# Nanobody mutants against a polyketide cyclase

The target is a polyketide cyclase from Eubacteriales.

Target sequence: MKKFEAQVSLMTGKSDKEIWDIWTDIANWTKWDDSTKVEIDGAFQVGSTIRCHTEGDDEPRCMTIVSVKENEEFTDQTVLPFGKITTSHIIKSFEGNIQVTHKIVAEMNDDMAAMFGTEIFPHIQSGIFEALNRLINL

Starting nanobody sequence: DVQLQESGGGLVQAGGSLRLSCAASGSIDRILVVGWWRQAPGKEREFVARIFRGSTTDLADSVKGRFTISIDSAENTLALQMNRLKPEDTAVYYCFAAKFSEYWGQGTQVTVSS

Predicted structure:
């Protein structure tokens, strides 16, 4: 099992509630995420599945919510045939300013790791900053 | 969803050759791994050959030097060239693809007579 990590943290003038509202407004993720359509199976809660559709892909990426702390954090996981991706979303307060963090941890089977690190993960690294930057400027 | 359809199986004498083909309904270029697995009677399905995105190949030790795996992107097909076939290669051969999900073909029978 090989591990790949990427994290971005940005400061914002938005409140924790405003960031939370953006994260939980699933249908409008397309305004900051590179998805063409995003849906959720039921309420924004542990156990619900978020489906992200991307241009050119035949199937959506399905993420399960595994942790929710309102106005503080939520975490999702994508189980793949050869690995798992965990995405954390965290709000912290610094003297009245809000820091928003998006963190990705990908764990890949050893036989998949070279391909993933070469062909996939670099795009995840660049995309995570661009998405969060768009999010805080909504 | 990706749908997979194998062809090219059949009966062949030991020492002979066969070429299996797998047609895919979705773009094979967007798949993380494509390959071939086989299942002989009374045995578990076993790995034969695969191609990872980026064109790195992996073959089972039992077929190295005899089998070659390739992709034809223009035809959106996966191929397995099988040379110097042995009775032990007798099995149902399944086309396999994976990205967010696993996809399997229905299989094609290869029978190698002594």
């Amino acid at each position: 099992m090989k591990k790949f990590e990427a994290q971005v943290s940005l400061m914002t003038g938005k409140s924790d509630k405003e960031i939370w509202d953006i994260w939980t407004d699933i249908a409008n993720w397309t305004k900051w995420d590179d998805s063409t359509k995003v849906e959720i199976d039921g309420a924004f809660q542990v156990g619900s599945t978020i489906r992200c559709h991307t241009e050119g892909d035949d199937e959506p990426r399905c993420m399960t919510i595994v942790s929710v702390k309102e106005n503080e954090e939520f975490t999702d996981q994508t189980v793949l045939p050869f690995g798992k991706i965990t995405t954390s979303h965290i709000i912290k307060s610094f003297e009245g300013n809000i820091q928003v963090t998006h963190k990705i941890v990908a764990e890949m089977n050893d036989d998949m790791a070279a391909m993933f690190g070469t062909e996939i993960f670099p795009h995840i690294q660049s995309g995570i900053f661009e998405a969060l930057n768009r999010l805080i400027n909504l | 969803d990706v749908q997979l359809q194998e062809s090219g199986g059949g009966l062949v004498q030991a020492g002979g050759s066969l070429r299996l083909s797998c047609a895919a309904s979705g773009s094979i270029d967007r798949i993380l791994v494509v390959g071939w697995w086989r299942q002989a009677p009374g045995k578990e399905r076993e790995f034969v050959a695969r191609i990872f995105r980026g064109s790195t190949t992996d073959l089972a030790d039992s077929v190295k030097g005899r089998f070659t795996i390739s992709i034809d992107s223009a035809e959106n097909t996966l191929a397995l060239q099988m040379n110097r076939l042995k009775p032990e290669d007798t099995a149902v051969y399944y086309c396999f693809a994976a990205k967010f999900s696993e996809y399997w073909g229905q299989g094609t029978q290869v029978t190698v007579s002594s």

All structures and effects on binding are computed predictions, plausible but not measured.

## Arg53 to Thr and Phe100 to Leu

Changing nanobody Arg53 to Thr and Phe100 to Leu ranks worse than the starting design, which remains the baseline. In CDR2, Thr53 keeps target Met115 but trades Ile120 for Glu119. In CDR3, Leu100 still meets target Glu59 and Arg61, but loses Pro60, Leu80 and the backbone hydrogen bond to Glu59, suggesting a poorer fit than the flat ring. Nanobody Arg30 also loses its salt bridge to target Asp57.

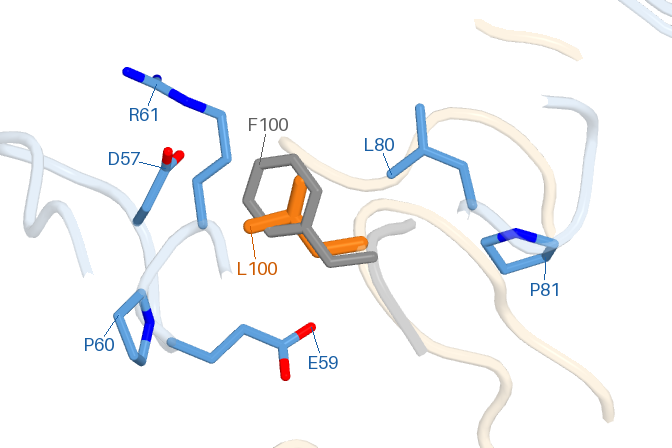
Phe100 to Leu, with the old side chain gray, the new one orange, and target residues including Glu59, Pro60, Arg61 and Leu80 blue. Dashes in these pictures mark polar contacts in a single prediction; the discussion ignores those that don't recur across predictions.

## Gly54 to Ser and Lys99 to Gly

With Gly54 to Ser and Lys99 to Gly, predicted binding is greatly reduced, and the nanobody cannot be placed reliably. In the baseline, Gly54 in CDR2 only grazes target Glu119, while Lys99 in CDR3 forms a salt bridge with target Asp57. Losing that charge pair is a plausible cause, though Ser54 may contribute.

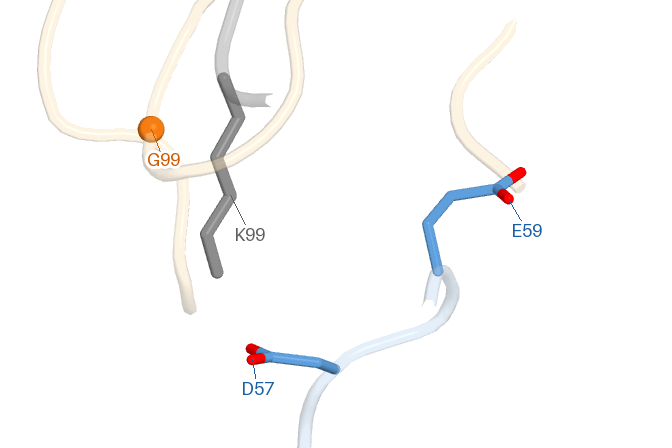
Lys99 to Gly, beside target Asp57 and Glu59.

## Arg50 to Tyr and Phe100 to Met

The mutant combining Arg50 to Tyr and Phe100 to Met ranks far worse, with no dependable binding geometry. Tyrosine cannot reproduce the salt bridge from Arg50 in CDR2 to target Asp111, and flexible methionine replaces the ring lying against target Glu59, Pro60, Arg61 and Leu80. Either loss could be responsible.

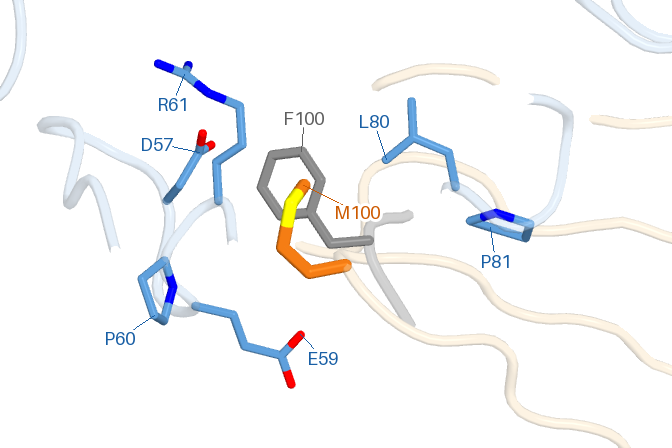
Phe100 to Met, with target Glu59, Pro60, Arg61 and Leu80.

## Ser101 to Gly and Tyr103 to Val

Together, Ser101 to Gly and Tyr103 to Val are predicted to be strongly deleterious. Both original CDR3 residues hydrogen-bond to target Glu59, and Tyr103 also rests against it. Neither new side chain can donate a hydrogen bond, which may explain why the modelled complex becomes uncertain.

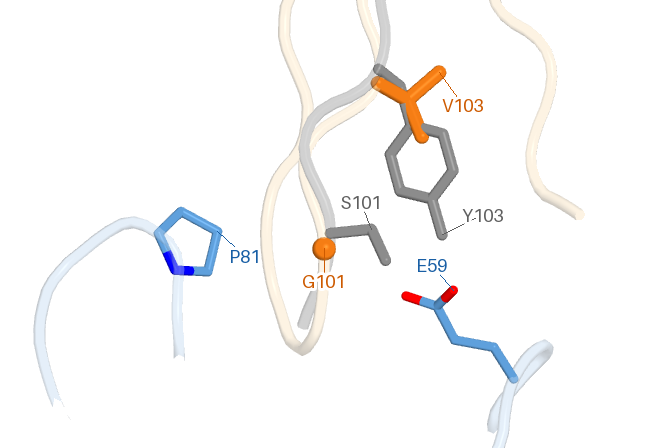
Ser101 to Gly and Tyr103 to Val, near target Glu59 and Pro81.

## Val33 to Asn and Gly54 to Glu

Predicted binding falls sharply with Val33 to Asn and Gly54 to Glu, and no trustworthy complex emerges. Val33 in CDR1 has no consistent target partner in the baseline, so contacts do not explain its role. Glu54 might be repelled by nearby target Glu119, or the loop may simply need glycine's flexibility.

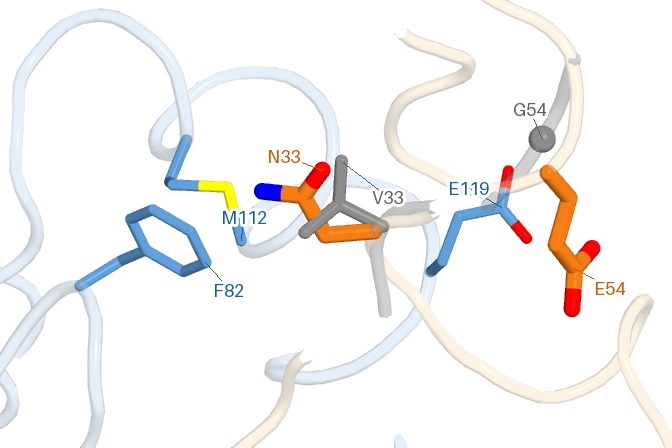
Val33 to Asn and Gly54 to Glu, overlaid on the baseline pose, with target Phe82, Met112 and Glu119.

## Ile31 to Lys and Phe100 to Tyr

The mutant with Ile31 to Lys and Phe100 to Tyr ranks better and becomes the baseline. Ile31 in CDR1 has no stable target contact, whereas Lys31 forms a salt bridge with Asp58 in the target's acidic loop. Tyr100 preserves the ring's packing and the backbone hydrogen bond to target Glu59. The added charge pair may help, but the two effects are not separated.

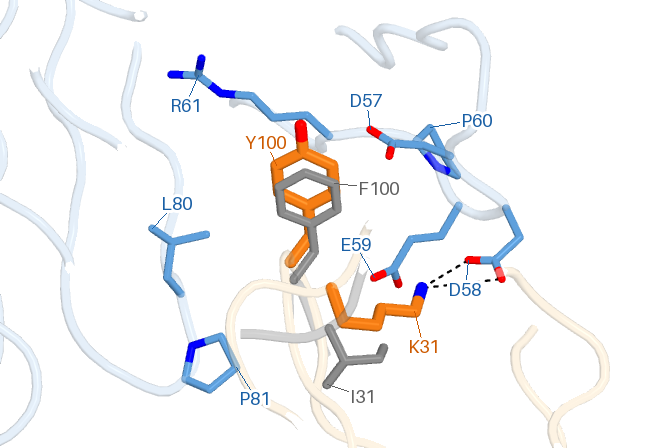
Ile31 to Lys and Phe100 to Tyr, with target Asp57 through Arg61, Leu80 and Pro81.

## Leu32 to Phe and Arg50 to Lys

Pairing Leu32 to Phe with Arg50 to Lys greatly reduces predicted binding and leaves the nanobody's placement unresolved. Leu32 in CDR1 sits among target Phe82, Met112 and Ile120, where a larger ring may not fit. Lys50 keeps the positive charge but may lack arginine's reach and hydrogen-bonding geometry toward target Asp111.

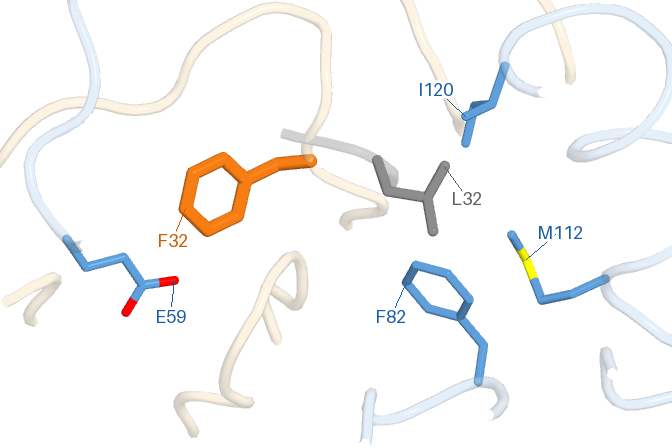
Leu32 to Phe, with target Phe82, Met112 and Ile120.

## Arg30 to Ser and Arg53 to Lys

The replacements Arg30 to Ser and Arg53 to Lys are jointly predicted to be beneficial, and both enter the baseline. In CDR1, Ser30 only skims the target's acidic loop, giving up arginine's salt bridge to Asp57 and hydrogen bond to the Glu55 backbone. Lys53 keeps target Ile120 and adds Met115, while nanobody Tyr100 gains a hydrogen bond to target Asp57. These gains may outweigh the losses.

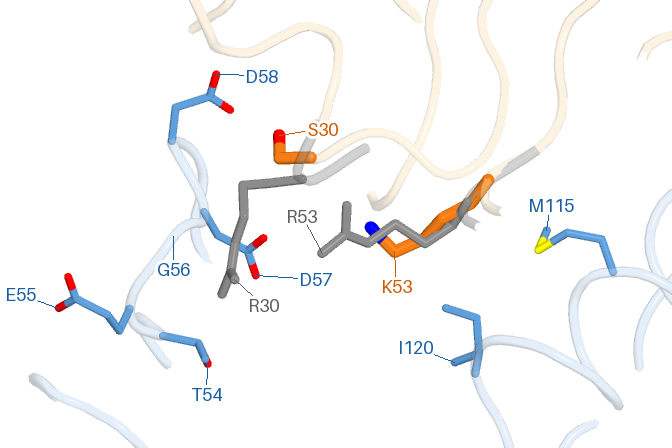
Arg30 to Ser and Arg53 to Lys, with target Glu55 through Asp58, Met115 and Ile120.

## Gly54 to Lys and Ala98 to Ser

Introducing Gly54 to Lys and Ala98 to Ser gives a mutant that ranks worse. Lys54 forms no lasting contact with target Glu119 despite their opposite charges. Ser98 in CDR3, like alanine, only brushes target Pro81 and Phe82. Nanobody Leu32 and Lys53 lose contact with target Met115, while Thr56 gains it and Phe52 reaches target Glu119. This rearrangement offers no clear explanation.

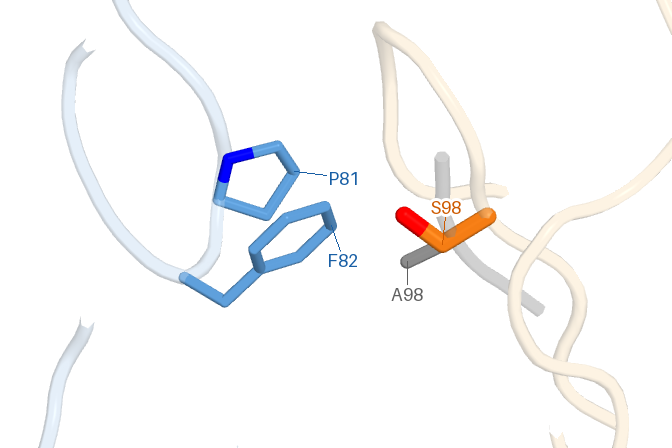
Ala98 to Ser, next to target Pro81 and Phe82.

## Tyr100 to Leu and Ser101 to Asp

Combining Tyr100 to Leu with Ser101 to Asp is predicted to be highly deleterious, yielding no credible bound arrangement. Leucine lacks both the aromatic ring and a hydroxyl to hydrogen-bond with target Asp57. Asp101 also brings a negative charge near target Glu59, where repulsion is likely.

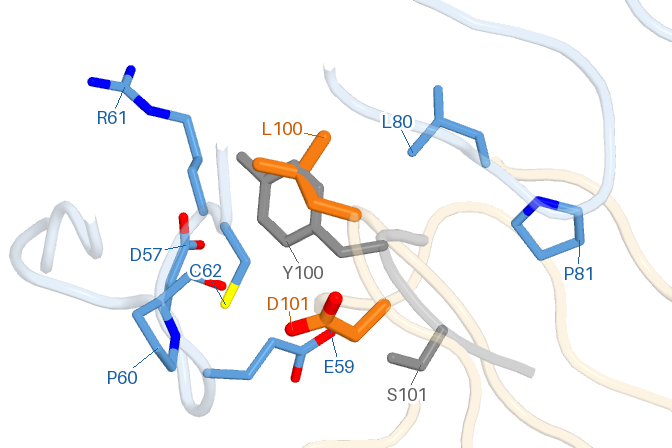
Tyr100 to Leu and Ser101 to Asp, with target Asp57, Glu59, Pro60, Arg61 and Pro81.

## Leu32 to Val and Ser101 to Val

With Leu32 to Val and Ser101 to Val, predicted binding is improved, making this mutant the baseline. The smaller Val32 retains hydrophobic contact with target Met115 and Ile120, and Val101 sits against target Glu59, which serine scarcely reaches. Nanobody Val2 and Lys53 gain contacts with target Asp58 and Glu119, respectively. Closer packing may offset the loss of a salt bridge between nanobody Lys31 and target Glu59.

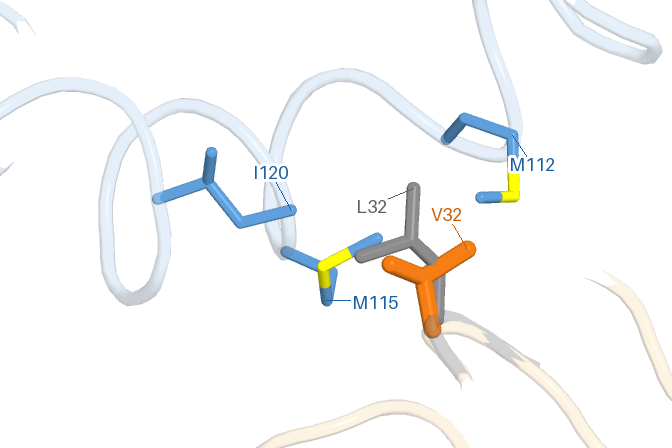
Leu32 to Val, with target Met112, Met115 and Ile120.

## Gly54 to Leu and Tyr100 to Val

The mutant carrying Gly54 to Leu and Tyr100 to Val ranks far worse, and its orientation on the target is uncertain. Valine cannot keep tyrosine's hydrogen bond to target Asp57 and is probably too short to span Glu59, Pro60 and Arg61. Leu54 may additionally strain CDR2.

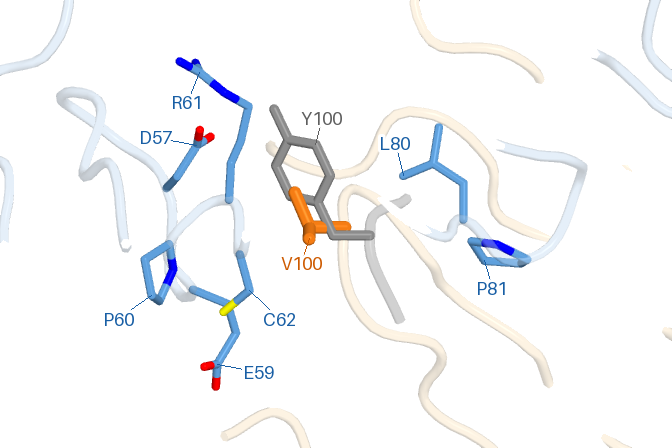
Tyr100 to Val, facing target Asp57, Glu59, Pro60 and Arg61.

## Val32 to Leu and Tyr100 to Ile

Changing Val32 to Leu and Tyr100 to Ile sharply reduces predicted binding, with no well-defined complex. Leu32 is accommodated against target Ile120 in earlier baselines, so suspicion falls mainly on Ile100. Its branched side chain probably cannot mimic a ring lying along target Glu59, Pro60 and Arg61.

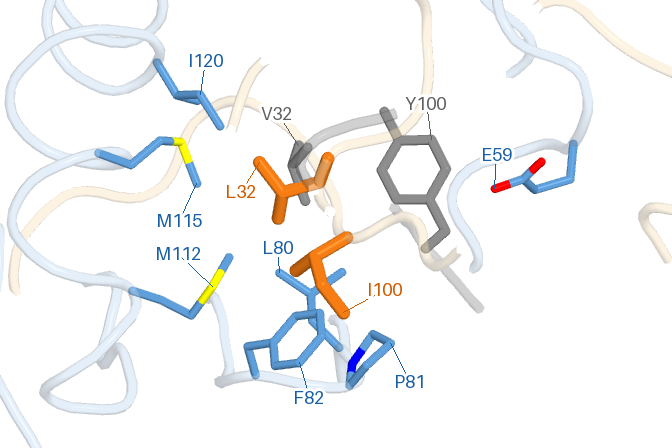
Val32 to Leu and Tyr100 to Ile, overlaid on the baseline pose, with target Glu59, Leu80, Met115 and Ile120.

## Ser30 to Gly and Tyr103 to Ser

The combination of Ser30 to Gly and Tyr103 to Ser ranks worse. Gly30 gives up only marginal contacts, but Ser103 loses tyrosine's hydrogen bond and packing with target Glu59. Nanobody Val101 also loses Glu59, and the nanobody's acidic Asp1 approaches it. New contacts from Ala98 and Tyr100 to target Pro81 and Asp57, respectively, apparently do not compensate.

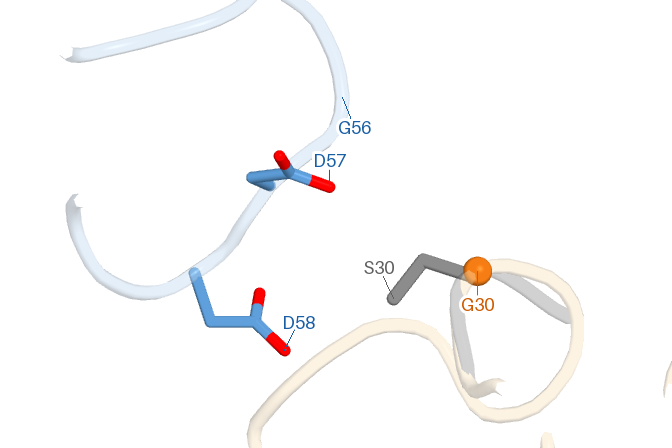
Ser30 to Gly, alongside target Gly56, Asp57 and Asp58.

## Lys53 to Tyr and Tyr100 to Glu

Lys53 to Tyr with Tyr100 to Glu is predicted to be severely deleterious, leaving the binding mode undetermined. Tyr53 removes a positive charge beside target Glu119 and adds bulk near Met115 and Ile120. Glu100 exchanges the ring for a carboxylate that target Asp57 and Glu59 probably repel.

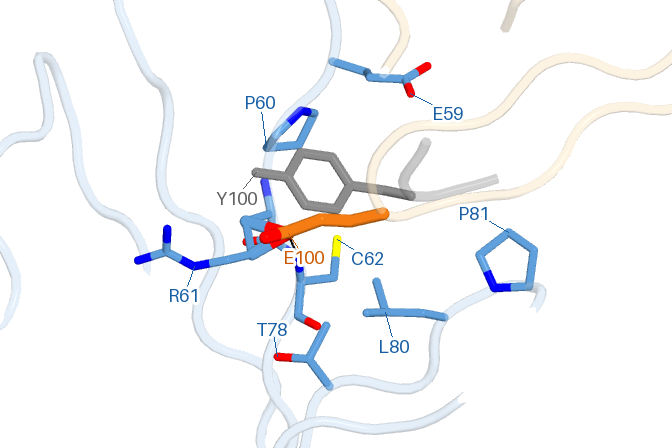
Tyr100 to Glu, with target Glu59, Pro60, Arg61 and Leu80.

## The final design and what the target favors

The best design combines Arg30 to Ser, Ile31 to Lys, Leu32 to Val, Arg53 to Lys, Phe100 to Tyr and Ser101 to Val. It ranks far better than the start, and its interface is predicted with confidence.

Final nanobody sequence: DVQLQESGGGLVQAGGSLRLSCAASGSIDSKVVVGWWRQAPGKEREFVARIFKGSTTDLADSVKGRFTISIDSAENTLALQMNRLKPEDTAVYYCFAAKYVEYWGQGTQVTVSS

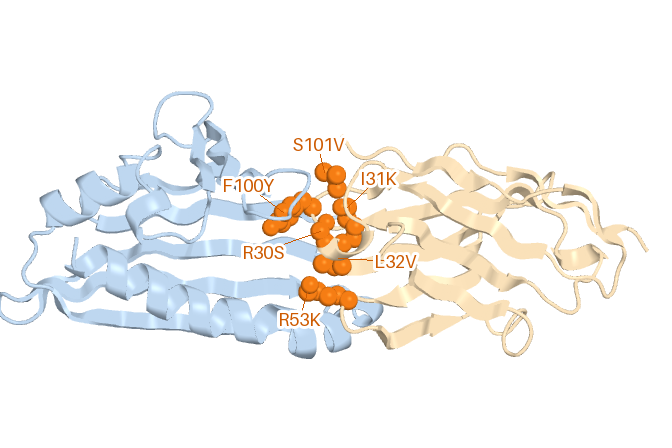
The final complex, with the target pale blue, the nanobody pale orange, and side chains that differ from the start as orange spheres.

Because replacements come in pairs, individual preferences are inferences. At the target's acidic loop, the predictions favor positive charges and hydrogen-bond donors: nanobody Lys31 and the Ser27 backbone hydrogen bond at Asp58, Lys99 and Tyr100 at Asp57, and Tyr103 at Glu59, supported by packing from Val101. Position 100 appears to need an aromatic ring, whereas a small serine suffices at 30.

On the target's helical surface, Met112, Met115 and Ile120 suit nonpolar contacts from nanobody Val32, Val33, Phe52 and the hydrocarbon stem of Lys53, with nanobody Arg50 paired to target Asp111. The predictions favor keeping Arg50, Gly54, Lys99 and Tyr103, and avoiding aliphatic side chains at 100, aromatic bulk at 32 or 53, and new negative charges facing the acidic loop.